The target was an archaeal UPF0175 family protein, or possibly one domain of it.

Target sequence: MNELHVTFPKSLEITLNKSESETVSTIKEIVALHLYKNGTISLGKAGEIMGLSKQEMLHLLSIRRIPINYDVDDLESDLETLDRVLG

Starting minibinder sequence: SEKRKLAAEAQTLYQVFKLAAKQGFKEVQEKIEKLEEFLREVLTPEEAQEFFDAFENGDYAKLAEMDRELAAQ

The two are predicted to dock like this:
């Protein structure tokens, strides 16, 4: 899977008052949550973008009071995981 | 002990399938039962009680803590 590379002004770190790695994580969160909230990506895909487990995603959405929407893509992915766990 | 390595994933699946059932995916009911059986098999009675209590209370912070502890084993 290829990575997308983007550049941002280094001053963004100063604006956010964060380290480089924290700034990168913040950018990923903003993008992933925006796309999740507008229905573009599933819960599972948002977690992949942020590097969070599904449990960490559930906790994050609870903290941010974002409604959790479970769709067929999530079901298909979770059934695959279930087969591995119960296998 | 090999099954126990899957406990964190099983706990998360239990949570998401319960959510799925509430949102109309009724086909997951049997799978929820199997996950509960699996969790009671691989967790101590104290751990299982703690998980199901946290889930019933909607205590996401506790659930995340348990997930991290199990995944670290």
């Amino acid at each position: 899977m290829n990575e997308l590379h983007v550049t941002f002004p280094k001053s963004l770190e100063i604006t956010l008052n964060k380290s480089e790695s924290e700034t990168v994580s913040t950018i990923k969160e903003i993008v992933a949550l925006h796309l999740y909230k507008n229905g573009t990506i599933s819960l599972g895909k948002a977690g992949e973008i942020m590097g969070l487990s599904k449990q960490e995603m559930l906790h994050l959405l609870s903290i941010r009071r974002i409604p959790i929407n479970y769709d067929v893509d999530d079901l298909e992915s979770d059934l695959e995981t279930l087969d591995r766990v119960l296998g | 002990s090999e099954k126990r390595k899957l406990a964190a994933e099983a706990q998360t699946l239990y949570q998401v399938f319960k959510l799925a059932a509430k949102q109309g995916f009724k086909e997951v009911q049997e799978k929820i039962e199997k996950l509960e059986e699996f969790l009671r098999e691989v967790l101590t009675p104290e751990e299982a009680q703690e998980f199901f209590d946290a889930f019933e209370n909607g205590d996401y912070a506790k659930l995340a803590e348990m997930d991290r502890e199990l995944a670290a084993q």

All structures and outcomes described here came from computation, not from measurement.

## Mutant 1: L13I

The starting design served as the first reference. Its L13, in helix 1, lay against target residues D78, T81, L82 and V85. L13I was predicted to leave the binder about as potent, and the reference stayed. Isoleucine reached only D78 and T81, but new contacts elsewhere, including a hydrogen bond from binder T12 to target Q55, may have compensated.

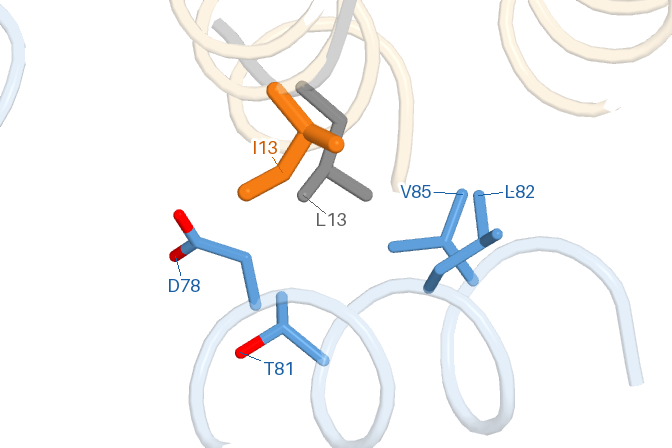
L13I beside target D78, T81, L82 and V85, with the old side chain in gray, the new one in orange and the target's residues in blue. Each close-up shows one of several predicted models, with close polar atoms joined by dashes; only those that persist from model to model count as bonds in the text.

## Mutant 2: L13R

The same leucine, with its contacts from target D78 to V85, was changed to arginine. L13R was computed to be highly unfavorable for binding. Arginine formed a salt bridge with D78 but left T81, L82 and V85, and binder E9 lost its salt bridge to target R84. The new ion pair apparently could not replace the nonpolar packing.

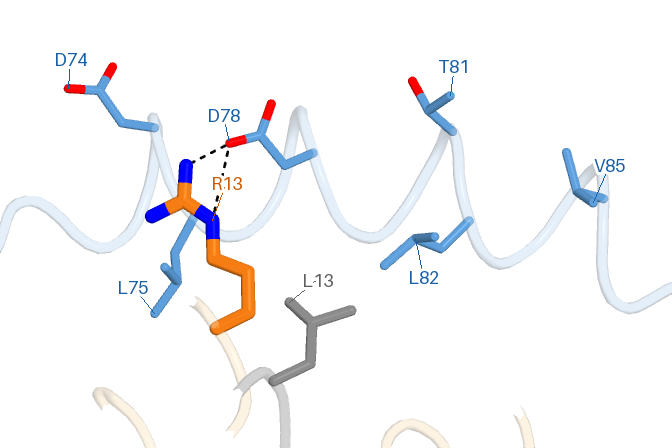
L13R with target D78, T81, L82 and V85.

## Mutant 3: F25Y

Binder F25, in a loop, rested on target Y70, D71, V72 and L75. The predicted effect of F25Y on binding was neutral, and the change was not kept. Tyrosine traded packing on V72 for a hydrogen bond to its backbone and retained the other contacts, which suggested that either aromatic ring would serve.

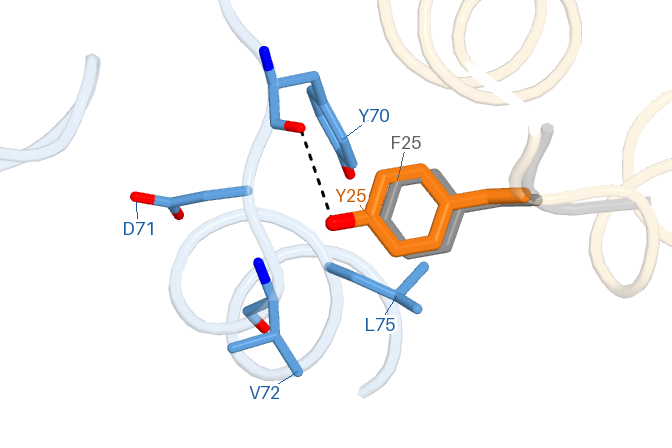
F25Y with target Y70, D71, V72 and L75.

## Mutant 4: T12H

Binder T12, in helix 1, touched target K54. T12H made the binder bind worse in the model. Histidine still met K54, but binder V16 lost that contact, L13 left target V85, and binder Q23 lost its hydrogen bond to the backbone of target Y70. The bulkier ring may have disturbed the seating of the helix.

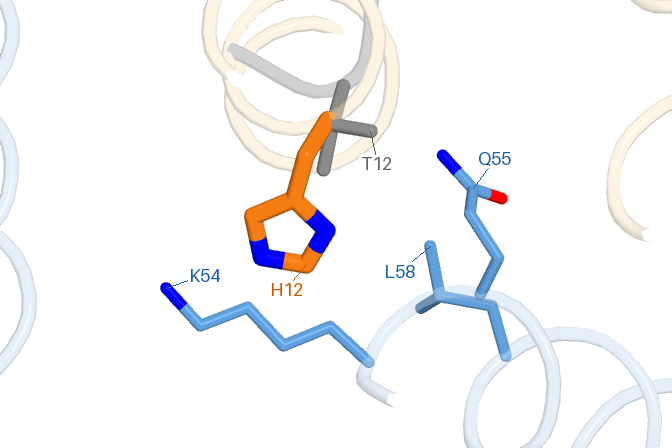
T12H with target K54, Q55 and L58.

## Mutant 5: F38L

Binder F38, in helix 2, covered target V85 and L86. Adding F38L was expected to make binding weaker. Leucine touched target D83 instead, and the binder shifted, losing the salt bridge to target R84. The large ring was probably needed to hold this hydrophobic end of the site.

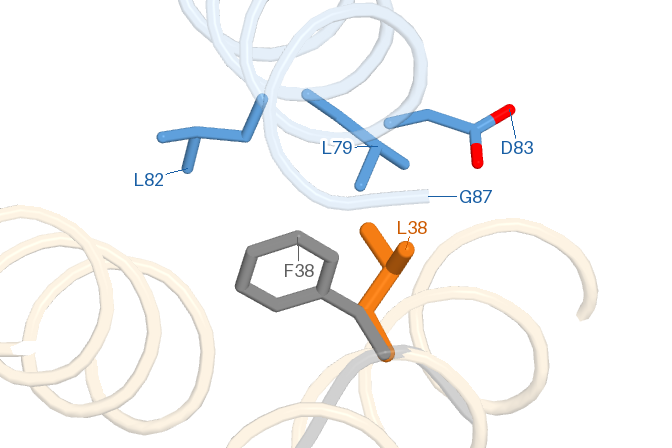
F38L with target L82 and D83, the old binder superimposed on the new pose.

## Mutant 6: F25N

The binder's loop phenylalanine, which contacted target Y70, D71, V72 and L75, was changed to asparagine. F25N rendered the binder less potent in the prediction. Asparagine found no stable partner on the target, and the binder moved. Together with the tolerated tyrosine, this suggested that a broad aromatic surface anchored the loop.

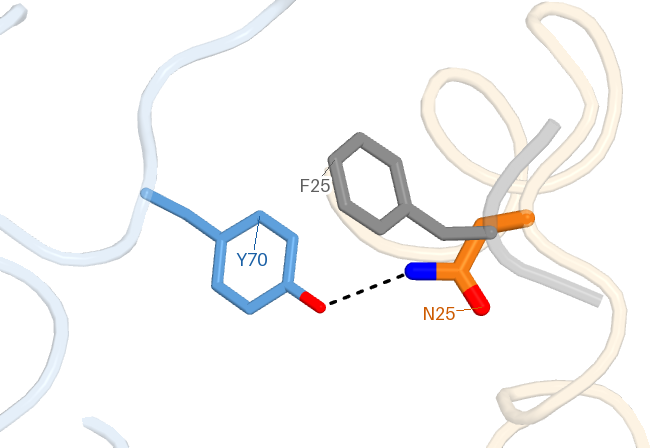
F25N with target Y70, the old binder superimposed on the new pose.

## Mutant 7: D67E

Binder D67, in helix 4, lay against target Q55. D67E was computed to be neutral for binding and was not retained. Glutamate preserved both the charge and the contact, so its extra methylene seemed to matter little.

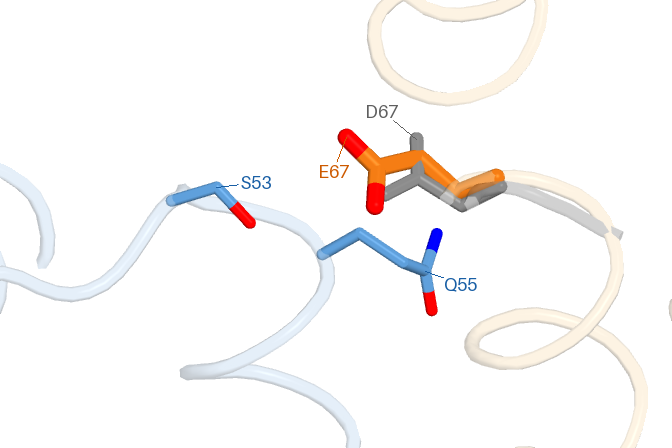
D67E with target S53 and Q55.

## Mutant 8: F17Y

Binder F17, in helix 1, nestled against target D78, L79 and L82. The predicted effect of F17Y was strongly detrimental. Tyrosine formed hydrogen bonds with target Y70 and D78 and kept L82, but lost L79, while binder L13 parted from target D78 and V85. Accommodating the hydroxyl probably disrupted packing worth more than the new bonds.

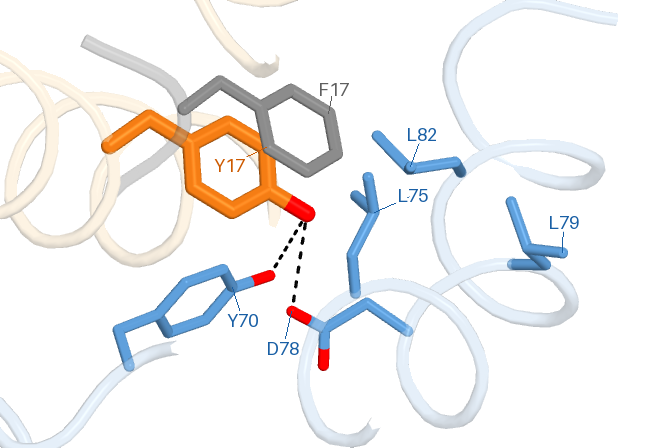
F17Y with target Y70, D78, L79 and L82.

## Mutant 9: L35Y

Binder L35, in helix 2, touched target L82. L35Y was predicted to make the binder bind far worse. The mutant could not be placed reliably on the target, so no contacts could be interpreted. Tyrosine may simply have been too large for the space beside L82.

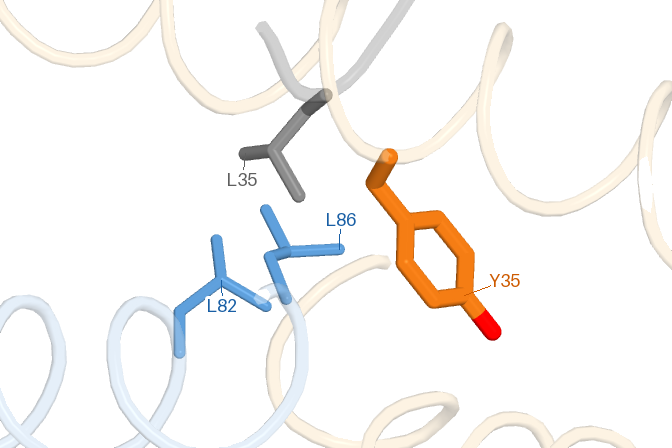
L35Y with target L82 and L86.

## Mutant 10: L13S

Serine replaced the binder leucine that spanned target D78, T81, L82 and V85. Adding L13S was expected to make binding much weaker. Serine only grazed T81, and binder V16 left target Y70. With isoleucine tolerated and both arginine and serine costly, the position appeared to require hydrophobic bulk.

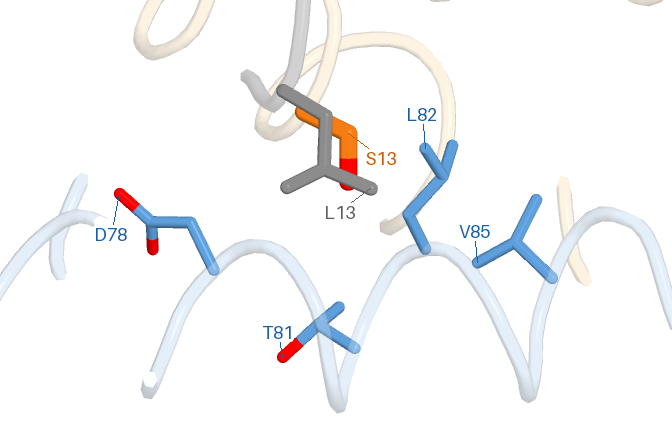
L13S with target D78, T81, L82 and V85.

## Mutant 11: A20G

Binder A20, in helix 1, sat against target Y70. A20G rendered the binder more potent in the prediction, and this mutant became the reference. Glycine made only faint contact with Y70, and no new interaction explained the gain. Although glycine usually destabilizes a helix, removing the methyl group may have relieved crowding against the target's ring.

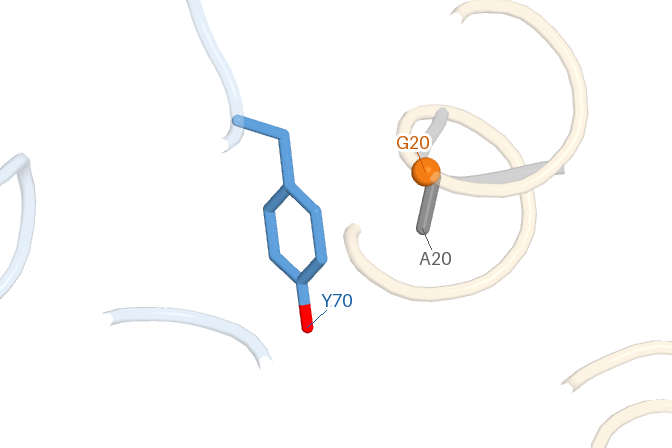
A20G with target Y70.

## Mutant 12: A71L

Binder A71, near the end of helix 4, had no lasting contact with the target. A71L was computed to be favorable for binding, and the new reference carried both A20G and A71L. Leucine also made no lasting contact, so the interface offered no explanation. An effect on the binder's own packing was possible but unproven.

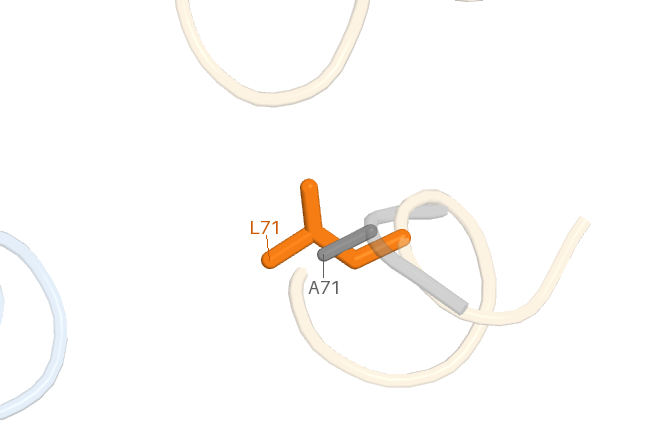
A71L, with no target residue near enough to be drawn.

## Mutant 13: L63Q

Binder L63, in helix 4, only brushed target Q55. The modelled effect of L63Q on binding was detrimental. Glutamine brushed Q55 in the same way, leaving the loss unexplained by contacts. The leucine may have mattered mainly as nonpolar support within the binder.

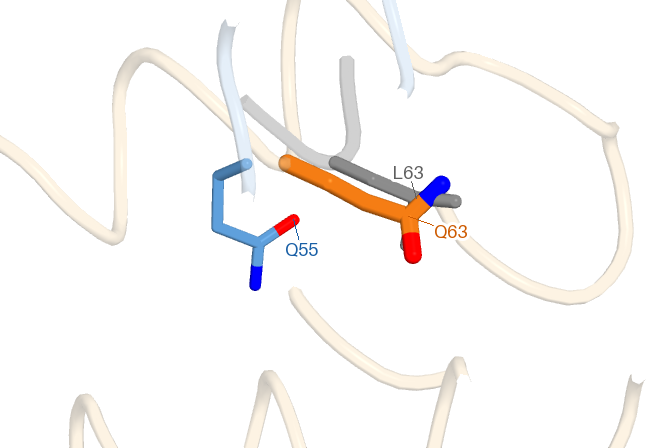
L63Q with target Q55.

## Mutant 14: V16R

Binder V16, in helix 1, lay against target K54 and Y70. V16R was predicted to make the binder bind worse. Arginine kept both contacts and added salt bridges to target D74 and D78, but brought its positive charge close to K54, and binder Q15 lost target L58. Repulsion and added bulk may have outweighed the ion pairs.

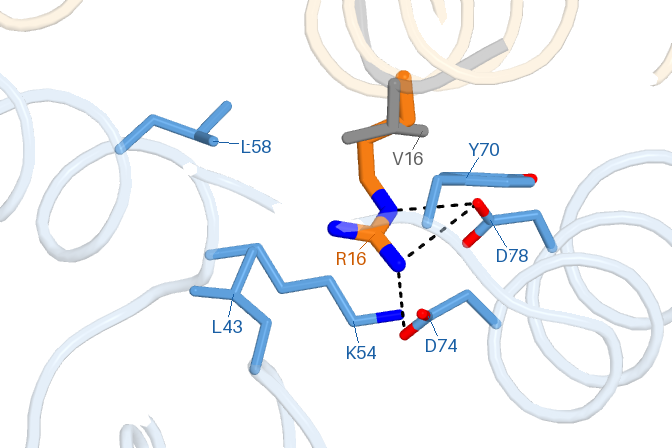
V16R with target K54, Y70, D74 and D78.

## Mutant 15: L63H

Binder L63, with its marginal contact to target Q55, was changed to histidine. Adding L63H was expected to make binding far weaker. Histidine skimmed target H59, and binder Q15, F25 and Y60 lost their contacts with target L58, V72 and S62, respectively, although Y60 gained a hydrogen bond to Q55. Both polar replacements had now lowered predicted binding, consistent with a structural role for the leucine.

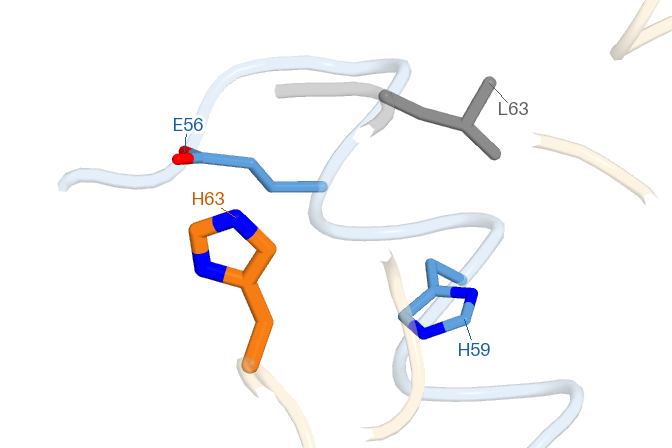
L63H with target E56 and H59, the old binder superimposed on the new pose.

## Mutant 16: L19I

In the reference, L19 of helix 1 touched target I68. L19I left the binder neither more nor less potent in the model and was not carried forward. Isoleucine maintained the contact, and binder V16 additionally reached target L58. This hydrophobic patch seemed to accept either isomer.

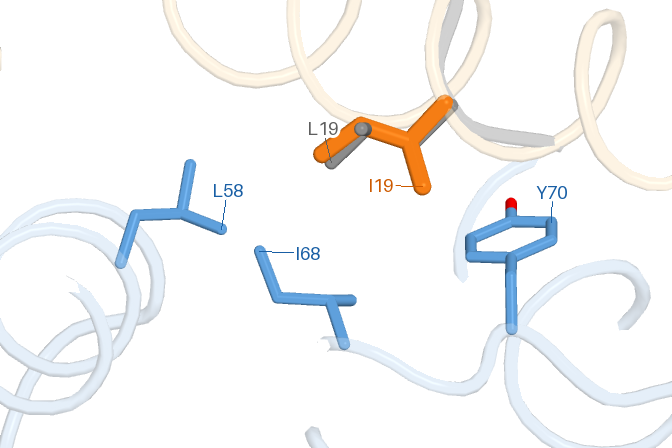
L19I with target L58, I68 and Y70.

## Mutant 17: L6F

Binder L6, early in helix 1, rested on target V85. L6F was computed to be unfavorable for binding. Phenylalanine still met V85, and binder K34 gained a contact with target L86, so the contacts did not account for the decline. The rigid ring may have fitted less well than leucine.

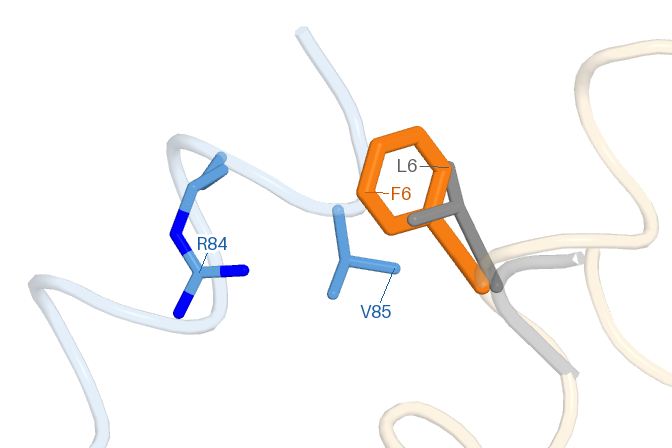
L6F with target R84 and V85.

## Mutant 18: G20I

The glycine introduced at binder position 20 was only just in contact with target Y70. The predicted effect of G20I was severely detrimental. Isoleucine pressed against Y70, while binder E9 and L13 lost their packing on target V85 and F17 lost target L79. The order of glycine, alanine and isoleucine suggested that bulk here pushed helix 1 out of its preferred position.

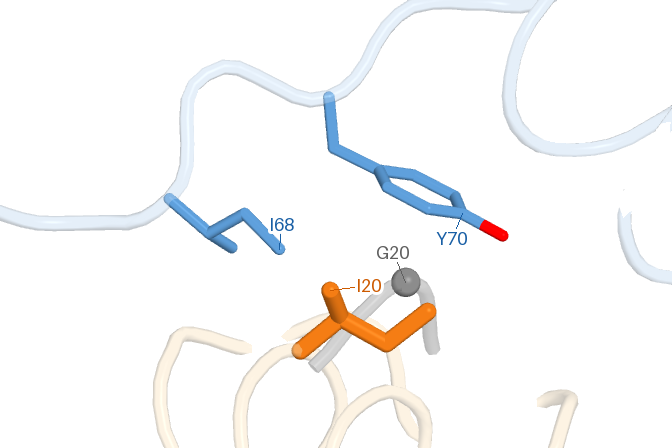
G20I with target I68 and Y70.

## Mutant 19: V16N

Asparagine replaced the binder valine that contacted target K54 and Y70. V16N made the binder bind far worse in the prediction. Asparagine kept Y70 and formed a hydrogen bond with target D78, but lost K54. As with arginine, a polar link to D78 seemed a poor exchange for compact nonpolar packing.

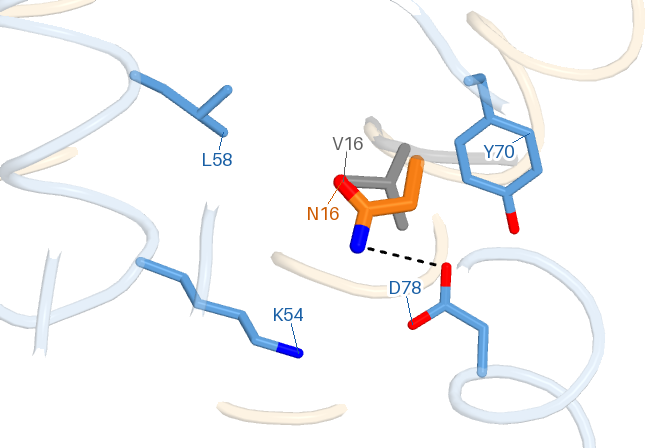
V16N with target K54, Y70 and D78.

## The final design and the target's preferences

The best design was mutant 12, which carried A20G and A71L. It was predicted to bind better than the starting design, with a confidently modelled interface.

Final sequence: SEKRKLAAEAQTLYQVFKLGAKQGFKEVQEKIEKLEEFLREVLTPEEAQEFFDAFENGDYAKLAEMDRELLAQ

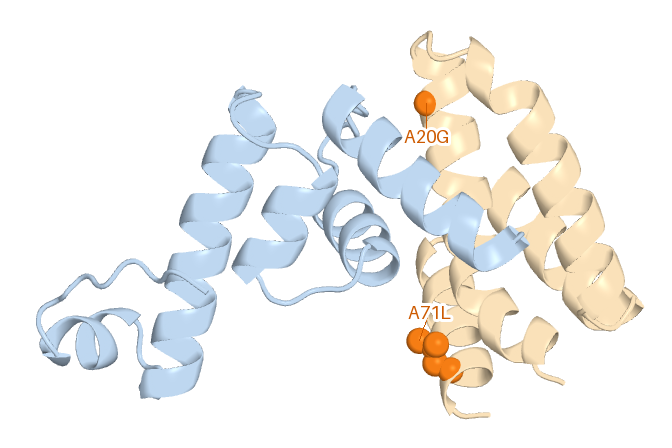
The final complex, with the target in pale blue, the binder in pale orange and the side chains that differ from the start as orange spheres.

The predictions favored nonpolar coverage of the target helix bearing L79, L82, V85 and L86. On the binder, this meant leucine or isoleucine at 13, phenylalanine at 17 and 38, and leucine at 6 and 35. Around target Y70, they favored valine at binder position 16, leucine or isoleucine at 19, glycine at 20 and an aromatic ring at 25. In helix 4, leucine was preferred at 63 and 71 despite little or no target contact, and either acidic residue served at 67.

The modelled interface also included a salt bridge from binder E9 to target R84, hydrogen bonds from binder Q23 to the backbone of target I68 and Y70, and packing of binder Y60 on target L58, H59 and S62. These binder positions were not varied, so their importance remained untested.

The predictions argued against larger side chains at binder positions 6, 12, 20 and 35, against small or polar replacements at 13, 25 and 63, and against shrinking F38. They also disfavored trading hydrophobic packing for a polar bond to target D78, since every mutant that did so, at position 13, 16 or 17, was predicted to bind worse.